Scientist: What is the target, and where does the binder sit?

Colleague: It is a Pseudomonadota protein from the family of lactoylglutathione lyase and related lyases. The site is a largely hydrophobic patch of strands, bordered by loops with exposed backbone and charged side chains.

Scientist: The target sequence is: MAIVGSSLISPKGIFMFSHVMVGADDIDRAKVFYDALFQAIGGKPSFTDDRGRLIYMHDGALFMVTRPIDGQSASCANGGTIGFTMASPEQTDAWHAAGVAAGGTPCEDPPGIREASFGKLYLAYLRDPYGNKLCALHRFG

The starting minibinder, 64 residues long, is: GKTLEEVLAGLNSNEAQDVRHAIMLADETKSREGLKKLFKAMLEYFKDSNVYPAIEVLEKQYLQ

Co-folded model of the target and the binder:
């Protein structure tokens, strides 16, 4: 982080995201996919709340999946990407393989190194069964 | 009773933040059964975590 400690350590423990939520038409199908993704990175299975939403308690924020409250079909944001921090290239590969096996679709380049002037990244991309684009990102060293 | 922030004070882990967010979300549903299910899940998920005693305190406060 380029910003000095106040942006990383908020008084009273305020973090940037309390949650991120995506829509799904079939919560049971979404659960199969997202449980597999979180399991591959050492995460816990979802808790399903009283409104039928999936809640993944991971890394200081909630990742959530819901049927849209208006009853219409779920949609994804064109140009939206949700990034997940990965501890290693191996974890990134496991995440991607688990997602594909559980019904996700590979997109963008295959898992691999992306070199930039500021350093190396290891990236993988998936779309979930409802078209939401997900990125797994490991920053080398 | 103590506030959610007061019970979690000094627990600056990502797990404490997960617990805070999950409780706030479940409490807004105004469902006692939903809160019961959440606390049962959190006590299992975090049974080996230093947040476990705080979850026990919060369970008693929110459900009694």
């Amino acid at each position: 982080m380029a910003i000095v400690g106040s942006s990383l350590i908020s008084p009273k423990g305020i973090f940037m995201f309390s949650h991120v939520m995506v829509g799904a038409d079939d919560i049971d199908r979404a659960k199969v996919f997202y449980d597999a993704l979180f399991q591959a990175i050492g995460g816990k299975p979802s808790f399903t709340d009283d409104r039928g939403r999936l809640i993944y308690m991971h890394d200081g924020a909630l990742f959530m999946v819901t049927r849209p409250i208006d009853g219409q079909s779920a949609s994804c944001a064109n140009g939206g990407t949700i990034g997940f921090t990965m501890a290693s290239p191996e974890q990134t590969d496991a995440w991607h393989a688990a997602g594909v096996a559980a019904g996700g679709t590979p997109c963008e380049d295959p898992p691999g190194i992306r070199e930039a002037s500021f350093g190396k990244l290891y990236l993988a991309y998936l779309r979930d069964p409802y078209g939401n684009k997900l990125c797994a990102l490991h920053r080398f060293g | 009773g103590k506030t959610l922030e007061e019970v979690l004070a000094g627990l600056n882990s990502n797990e404490a933040q997960d617990v805070r967010h999950a409780i706030m979300l479940a409490d807004e549903t105004k469902s006692r059964e939903g809160l019961k299910k959440l606390f049962k899940a959190m006590l299992e998920y975090f049974k080996d975590s230093n947040v476990y005693p705080a979850i026990e305190v919060l369970e008693k406060q929110y459900l009694q």

How do they meet?

Colleague: Binder helix 2 lies against target M57, G60 and L62, while helix 3 covers target F47 and M57. All structures and binding changes here come from a model that predicts and scores each interface, not from measurement. Each variant is built on, and compared with, the best design so far, called the reference.

Scientist: What does Q to E at position 17, in helix 2, do?

Colleague: It scores level with the reference. Glutamate still rests against target F15 and G60 but loses glutamine's hydrogen bond to the backbone of target G13, which therefore seems dispensable.

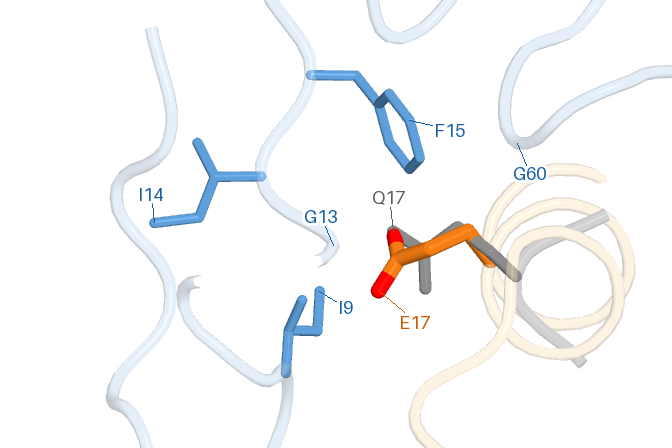
Q to E at position 17 near target G13, F15 and G60, with the old side chain gray, the new one orange and target residues blue. The close-ups each come from a single predicted structure, whose polar contacts are dashed; the text follows the consensus of the predictions, so the two can differ.

Scientist: And A to T at position 41, in helix 3?

Colleague: The score is about the same. Both side chains touch target F47. The binder shifts, so its R20 and H21 gain hydrogen bonds to the target backbone while its D18 loses one, and these changes may offset each other.

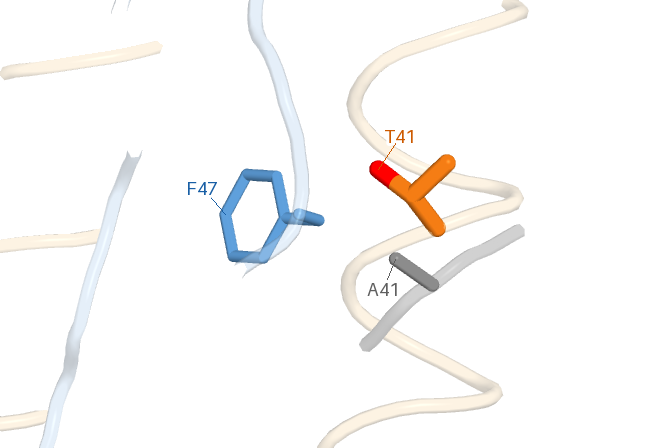
A to T at position 41, beside target F47.

Scientist: What about H to R at position 21, in helix 2?

Colleague: It roughly ties with the reference. Arginine keeps histidine's contacts with target S18 and L62, reaches A61 and bonds to the G60 backbone, without improving predicted binding.

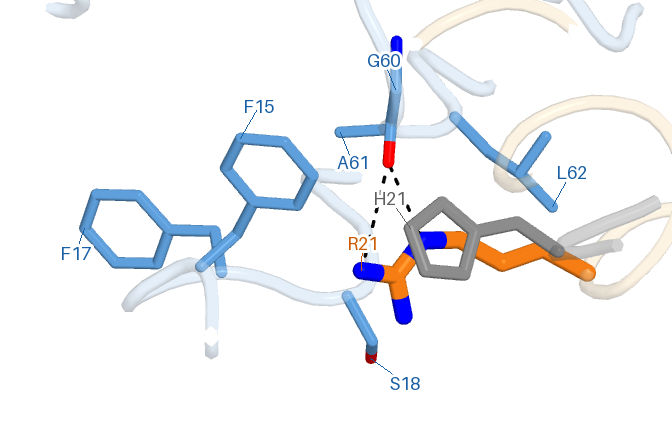
H to R at position 21, with target S18, G60, A61 and L62.

Scientist: And H to N at position 21?

Colleague: Again the score holds steady. The smaller asparagine still touches target S18 and L62, and hydrogen-bonds to the backbone of S18 and G60. This pose seems to tolerate several polar side chains here.

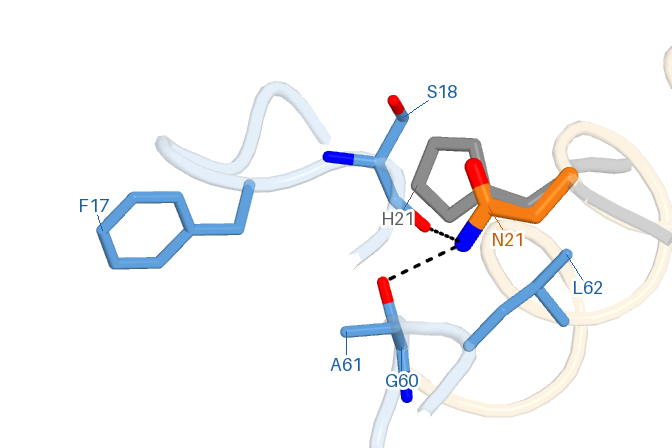
H to N at position 21, with target S18, G60 and L62.

Scientist: How does E to Q at position 28, in helix 2, fare?

Colleague: It scores on a par with the reference, still the starting design. Glutamate only grazes target R51 and glutamine has no lasting contact, so removing the charge probably costs little in this pose.

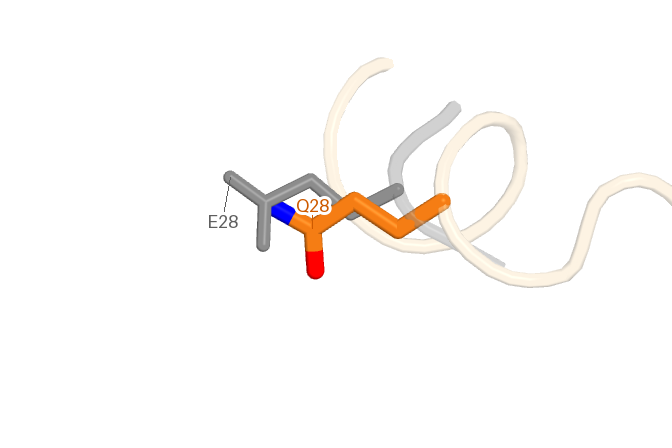
E to Q at position 28, with no target residue near enough to draw.

Scientist: What happens with Q to M at position 61, in helix 4?

Colleague: This variant scores above the reference and replaces it. Neither residue holds a contact with the target, so direct contacts don't explain the gain. The pose shifts, however. Binder R20 bonds to the backbone of target S10 and touches P11, binder H21 bonds to the backbone of target S18, and binder D18 leaves target M57 and H58.

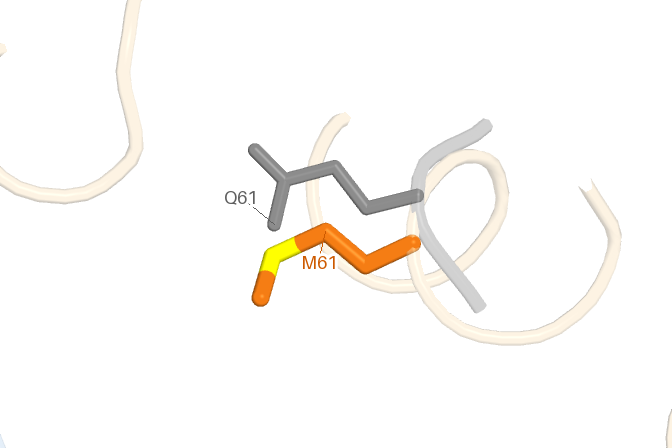
Q to M at position 61, with the old binder laid onto the new pose and no target residue near enough to draw.

Scientist: With M61 in the binder, what does H to N at position 21 do?

Colleague: Now it scores below the reference. Asparagine keeps the bond to target S18 but loses contact with A61, and the binder moves, taking its R20 off target S10 and P11. Histidine may support this newer pose better, which would explain why the same mutation is neutral in the starting design.

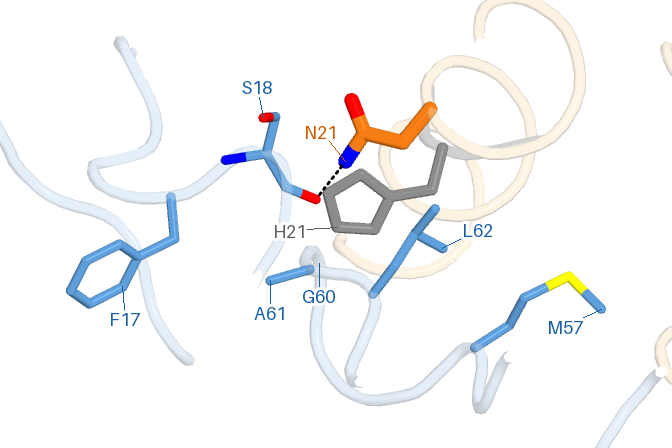
H to N at position 21, with target S18, A61 and L62.

Scientist: And A to L at position 22, in helix 2?

Colleague: The score falls below the reference. Leucine presses against target M57, which alanine only brushes. Extra hydrophobic contact often helps, so the contacts don't explain this, though crowding is possible.

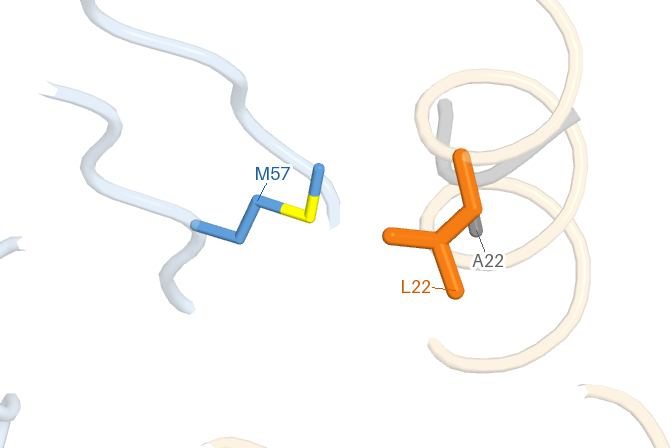
A to L at position 22, beside target M57.

Scientist: What about M to I at position 24, in the same helix?

Colleague: It scores below the reference. Methionine lightly touches target H19 and L62, whereas isoleucine keeps no contact. The pose changes, and binder R20 and H21 lose their bonds to the target backbone. The shorter, beta-branched side chain may seat the helix differently.

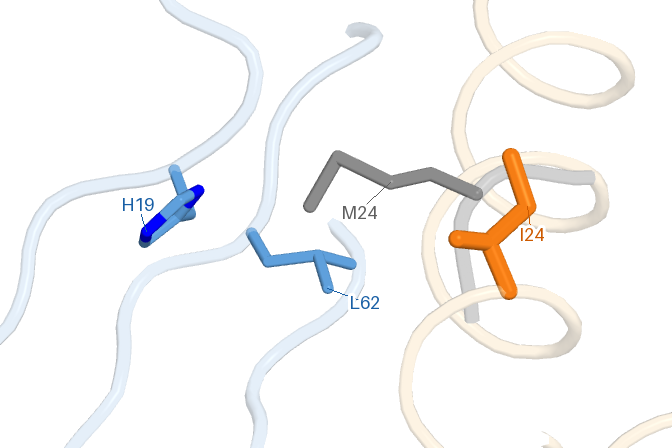
M to I at position 24, with target H19 and L62.

Scientist: How about A to G at position 41?

Colleague: That scores above the reference, so the mutation is carried forward with binder M61. Without the methyl group, contact with target F47 becomes faint, while binder L25 gains contact with target L62 and binder K37 bonds to the backbone of target D49. Glycine may let its neighbors settle closer, although threonine's neutral result in the starting design argues against a simple size rule.

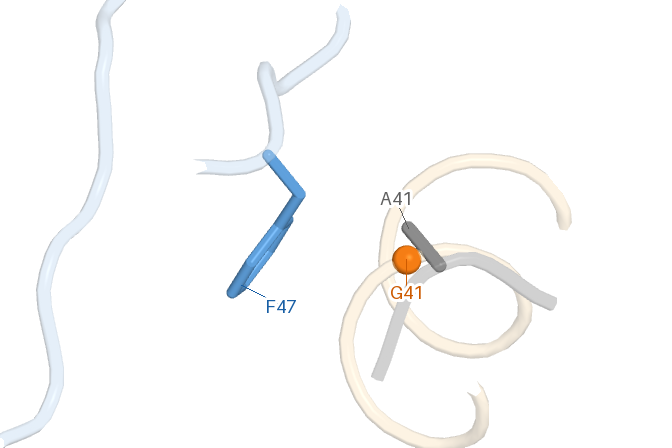
A to G at position 41, beside target F47.

Scientist: What does R to E at position 20, in helix 2, do?

Colleague: It scores far below the reference, and the model cannot place the binder reliably. Arginine hydrogen-bonds to the backbone of target S10. Glutamate's side chain cannot donate such a bond and also reverses the charge, and either could be responsible.

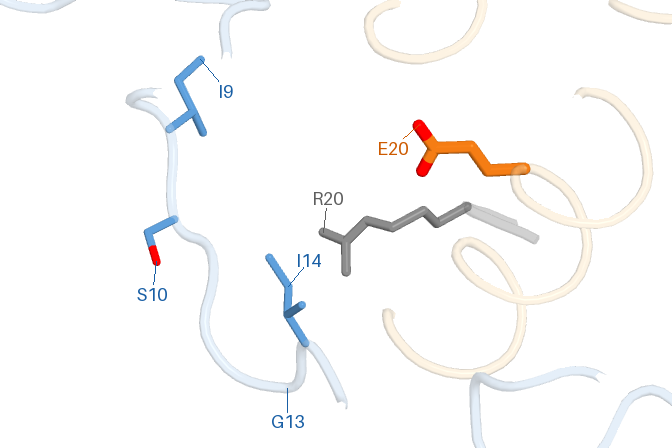
R to E at position 20, with target I9, S10, G13 and I14.

Scientist: And Y to F at position 45, in helix 3?

Colleague: The variant comes in below the reference. The ring still lies against target K44, F47 and M57, but the contact with Y56 and the hydrogen bond to the M57 backbone disappear. Tyrosine's hydroxyl probably anchors the ring to this strand.

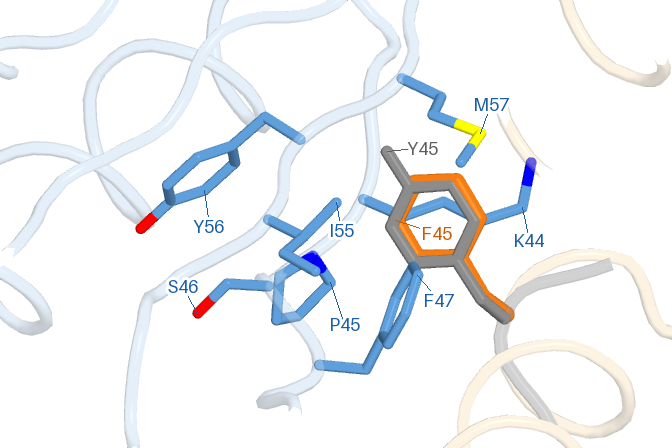
Y to F at position 45, with target K44, F47, Y56 and M57.

Scientist: What about D to E at position 27, in helix 2?

Colleague: It scores below the reference. Neither residue stays in touch with the target, so the cause is unclear. The binder does move, separating its H21 from target S18 and A61, and its L25 from target M57.

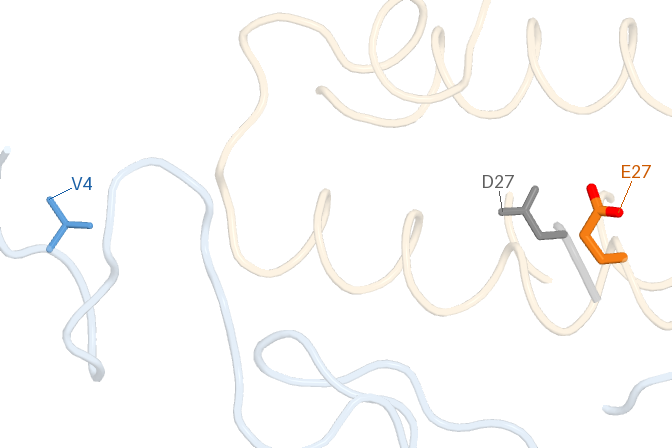
D to E at position 27, with target V4.

Scientist: How does E to R at position 28 fare?

Colleague: Its score is below the reference. Glutamate by now forms salt bridges with target R51 and R53, despite sitting near the like-charged D49. Arginine gives up both and merely skims target H19. The negative charge seems to matter once those bridges exist, and they are absent from the starting design, where glutamine is tolerated.

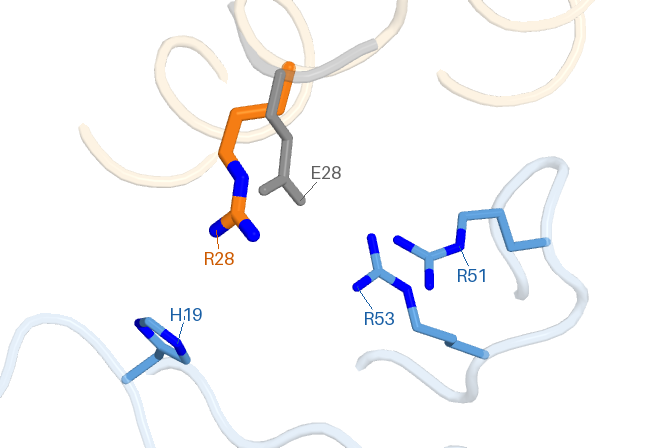
E to R at position 28, with target H19, R51 and R53.

Scientist: And M to T at position 42, in helix 3?

Colleague: This scores below the reference too. Both residues contact target F47 and M57, but the short, polar threonine probably fills that hydrophobic space less well than flexible methionine.

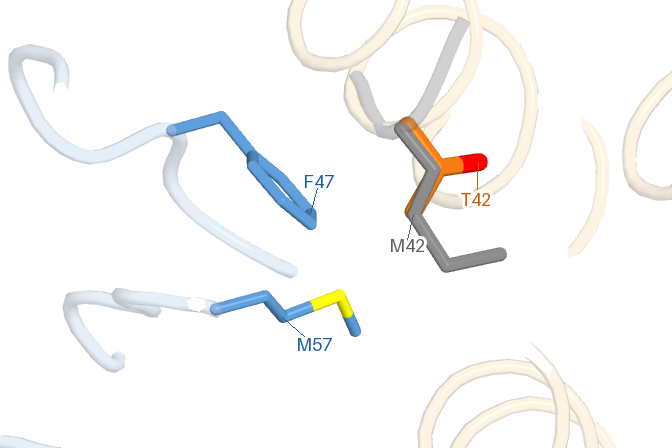
M to T at position 42, with target F47 and M57.

Scientist: What happens with Q to N at position 17?

Colleague: The score drops far below the reference. Asparagine still meets target F15 and G60, but the pose shifts. Binder H21 loses target S18 and A61, and binder L25 loses target M57. Since glutamate is tolerated, length may matter more than the amide, though the two mutations have different references.

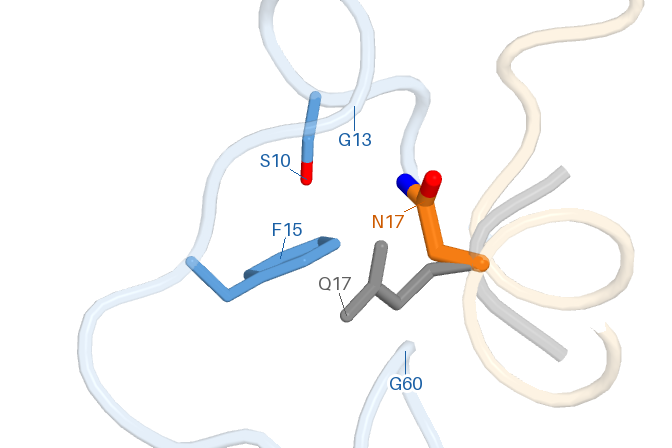
Q to N at position 17, with target F15 and G60.

Scientist: What about H to F at position 21?

Colleague: It scores far below the reference, with no dependable placement of the binder. Histidine touches target A61 and L62 and bonds to the S18 backbone. Phenylalanine's ring cannot make that bond and may fit poorly there, whereas arginine and asparagine can both donate hydrogen bonds.

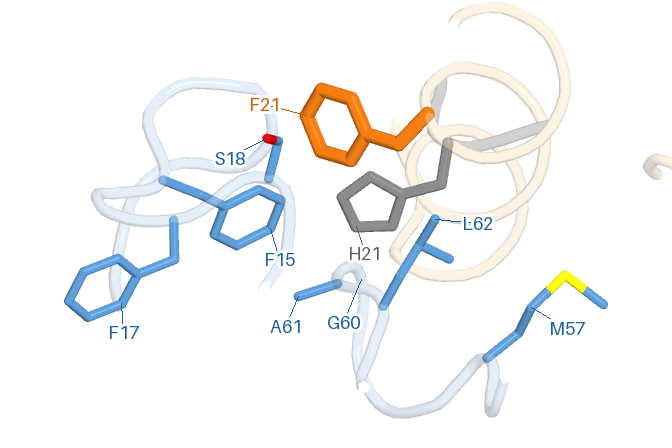
H to F at position 21, with target S18, A61 and L62.

Scientist: And G to S at position 34, in helix 3?

Colleague: That variant lands far below the reference. Glycine hardly reaches target D50, while serine contacts it and adds a hydrogen bond. Elsewhere, binder Y45 loses target Y56. These contacts don't account for so large a drop, but there may be too little room for a side chain.

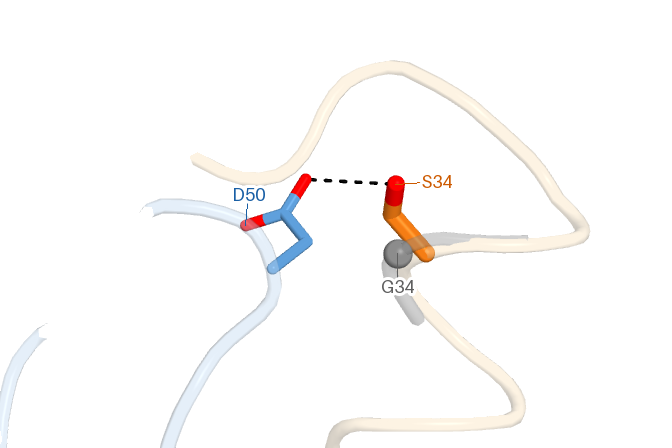
G to S at position 34, beside target D50.

Scientist: How about K to Q at position 37, in the same helix?

Colleague: It scores about even with the reference, which stays as it is. Glutamine keeps lysine's contacts with target D49 and D50, including the bond to the D49 backbone, and adds one to the T48 backbone. The positive charge appears unnecessary despite the acidic neighbors.

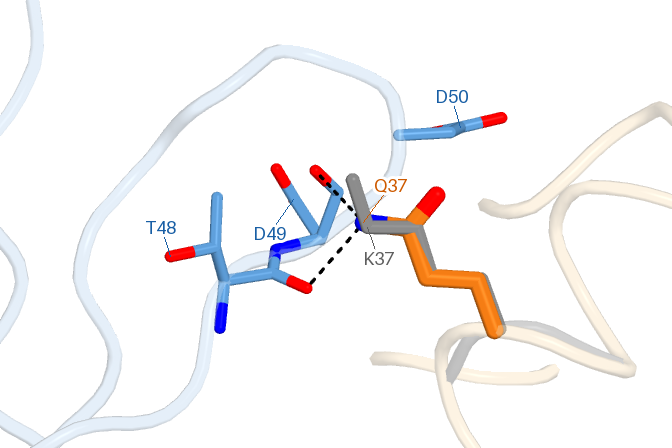
K to Q at position 37, with target T48, D49 and D50.

Scientist: Which design is best overall?

Colleague: The one combining Q to M at position 61 with A to G at position 41. It scores far above the start, and its interface is confidently predicted, with binder M61 now resting against target I3.

Its sequence is: GKTLEEVLAGLNSNEAQDVRHAIMLADETKSREGLKKLFKGMLEYFKDSNVYPAIEVLEKMYLQ

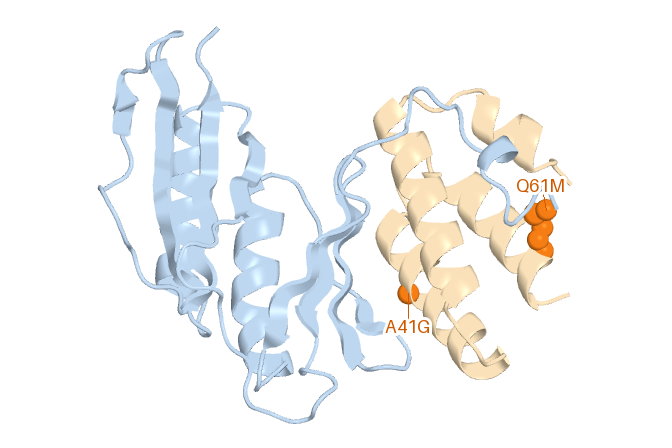
The final complex, with the target pale blue, the binder pale orange and side chains that differ from the start as orange spheres.

Scientist: So what does this target want from a binder?

Colleague: The predictions favor hydrophobic cover over target F47, I55, M57 and L62, supplied by binder L25, L38, M42, Y45 and F46. Of those, only 42 and 45 are varied, and they prefer a long nonpolar side chain and a ring with a hydroxyl, respectively. Around that core, the favored binder has R20 and H21 bonding to the target backbone, a side chain of glutamine's length at 17, and an acid at 28 facing target R51 and R53. Glycine is favored at binder positions 34 and 41 and methionine at 61, while 37 accepts lysine or glutamine.

On the binder, the predictions argue against reversing the charge at 20 or 28, placing phenylalanine at 21, shortening 17, or adding bulk at 22 or 34. Even conservative mutations at 24 and 27, which have little or no target contact, can shift the pose and weaken predicted binding.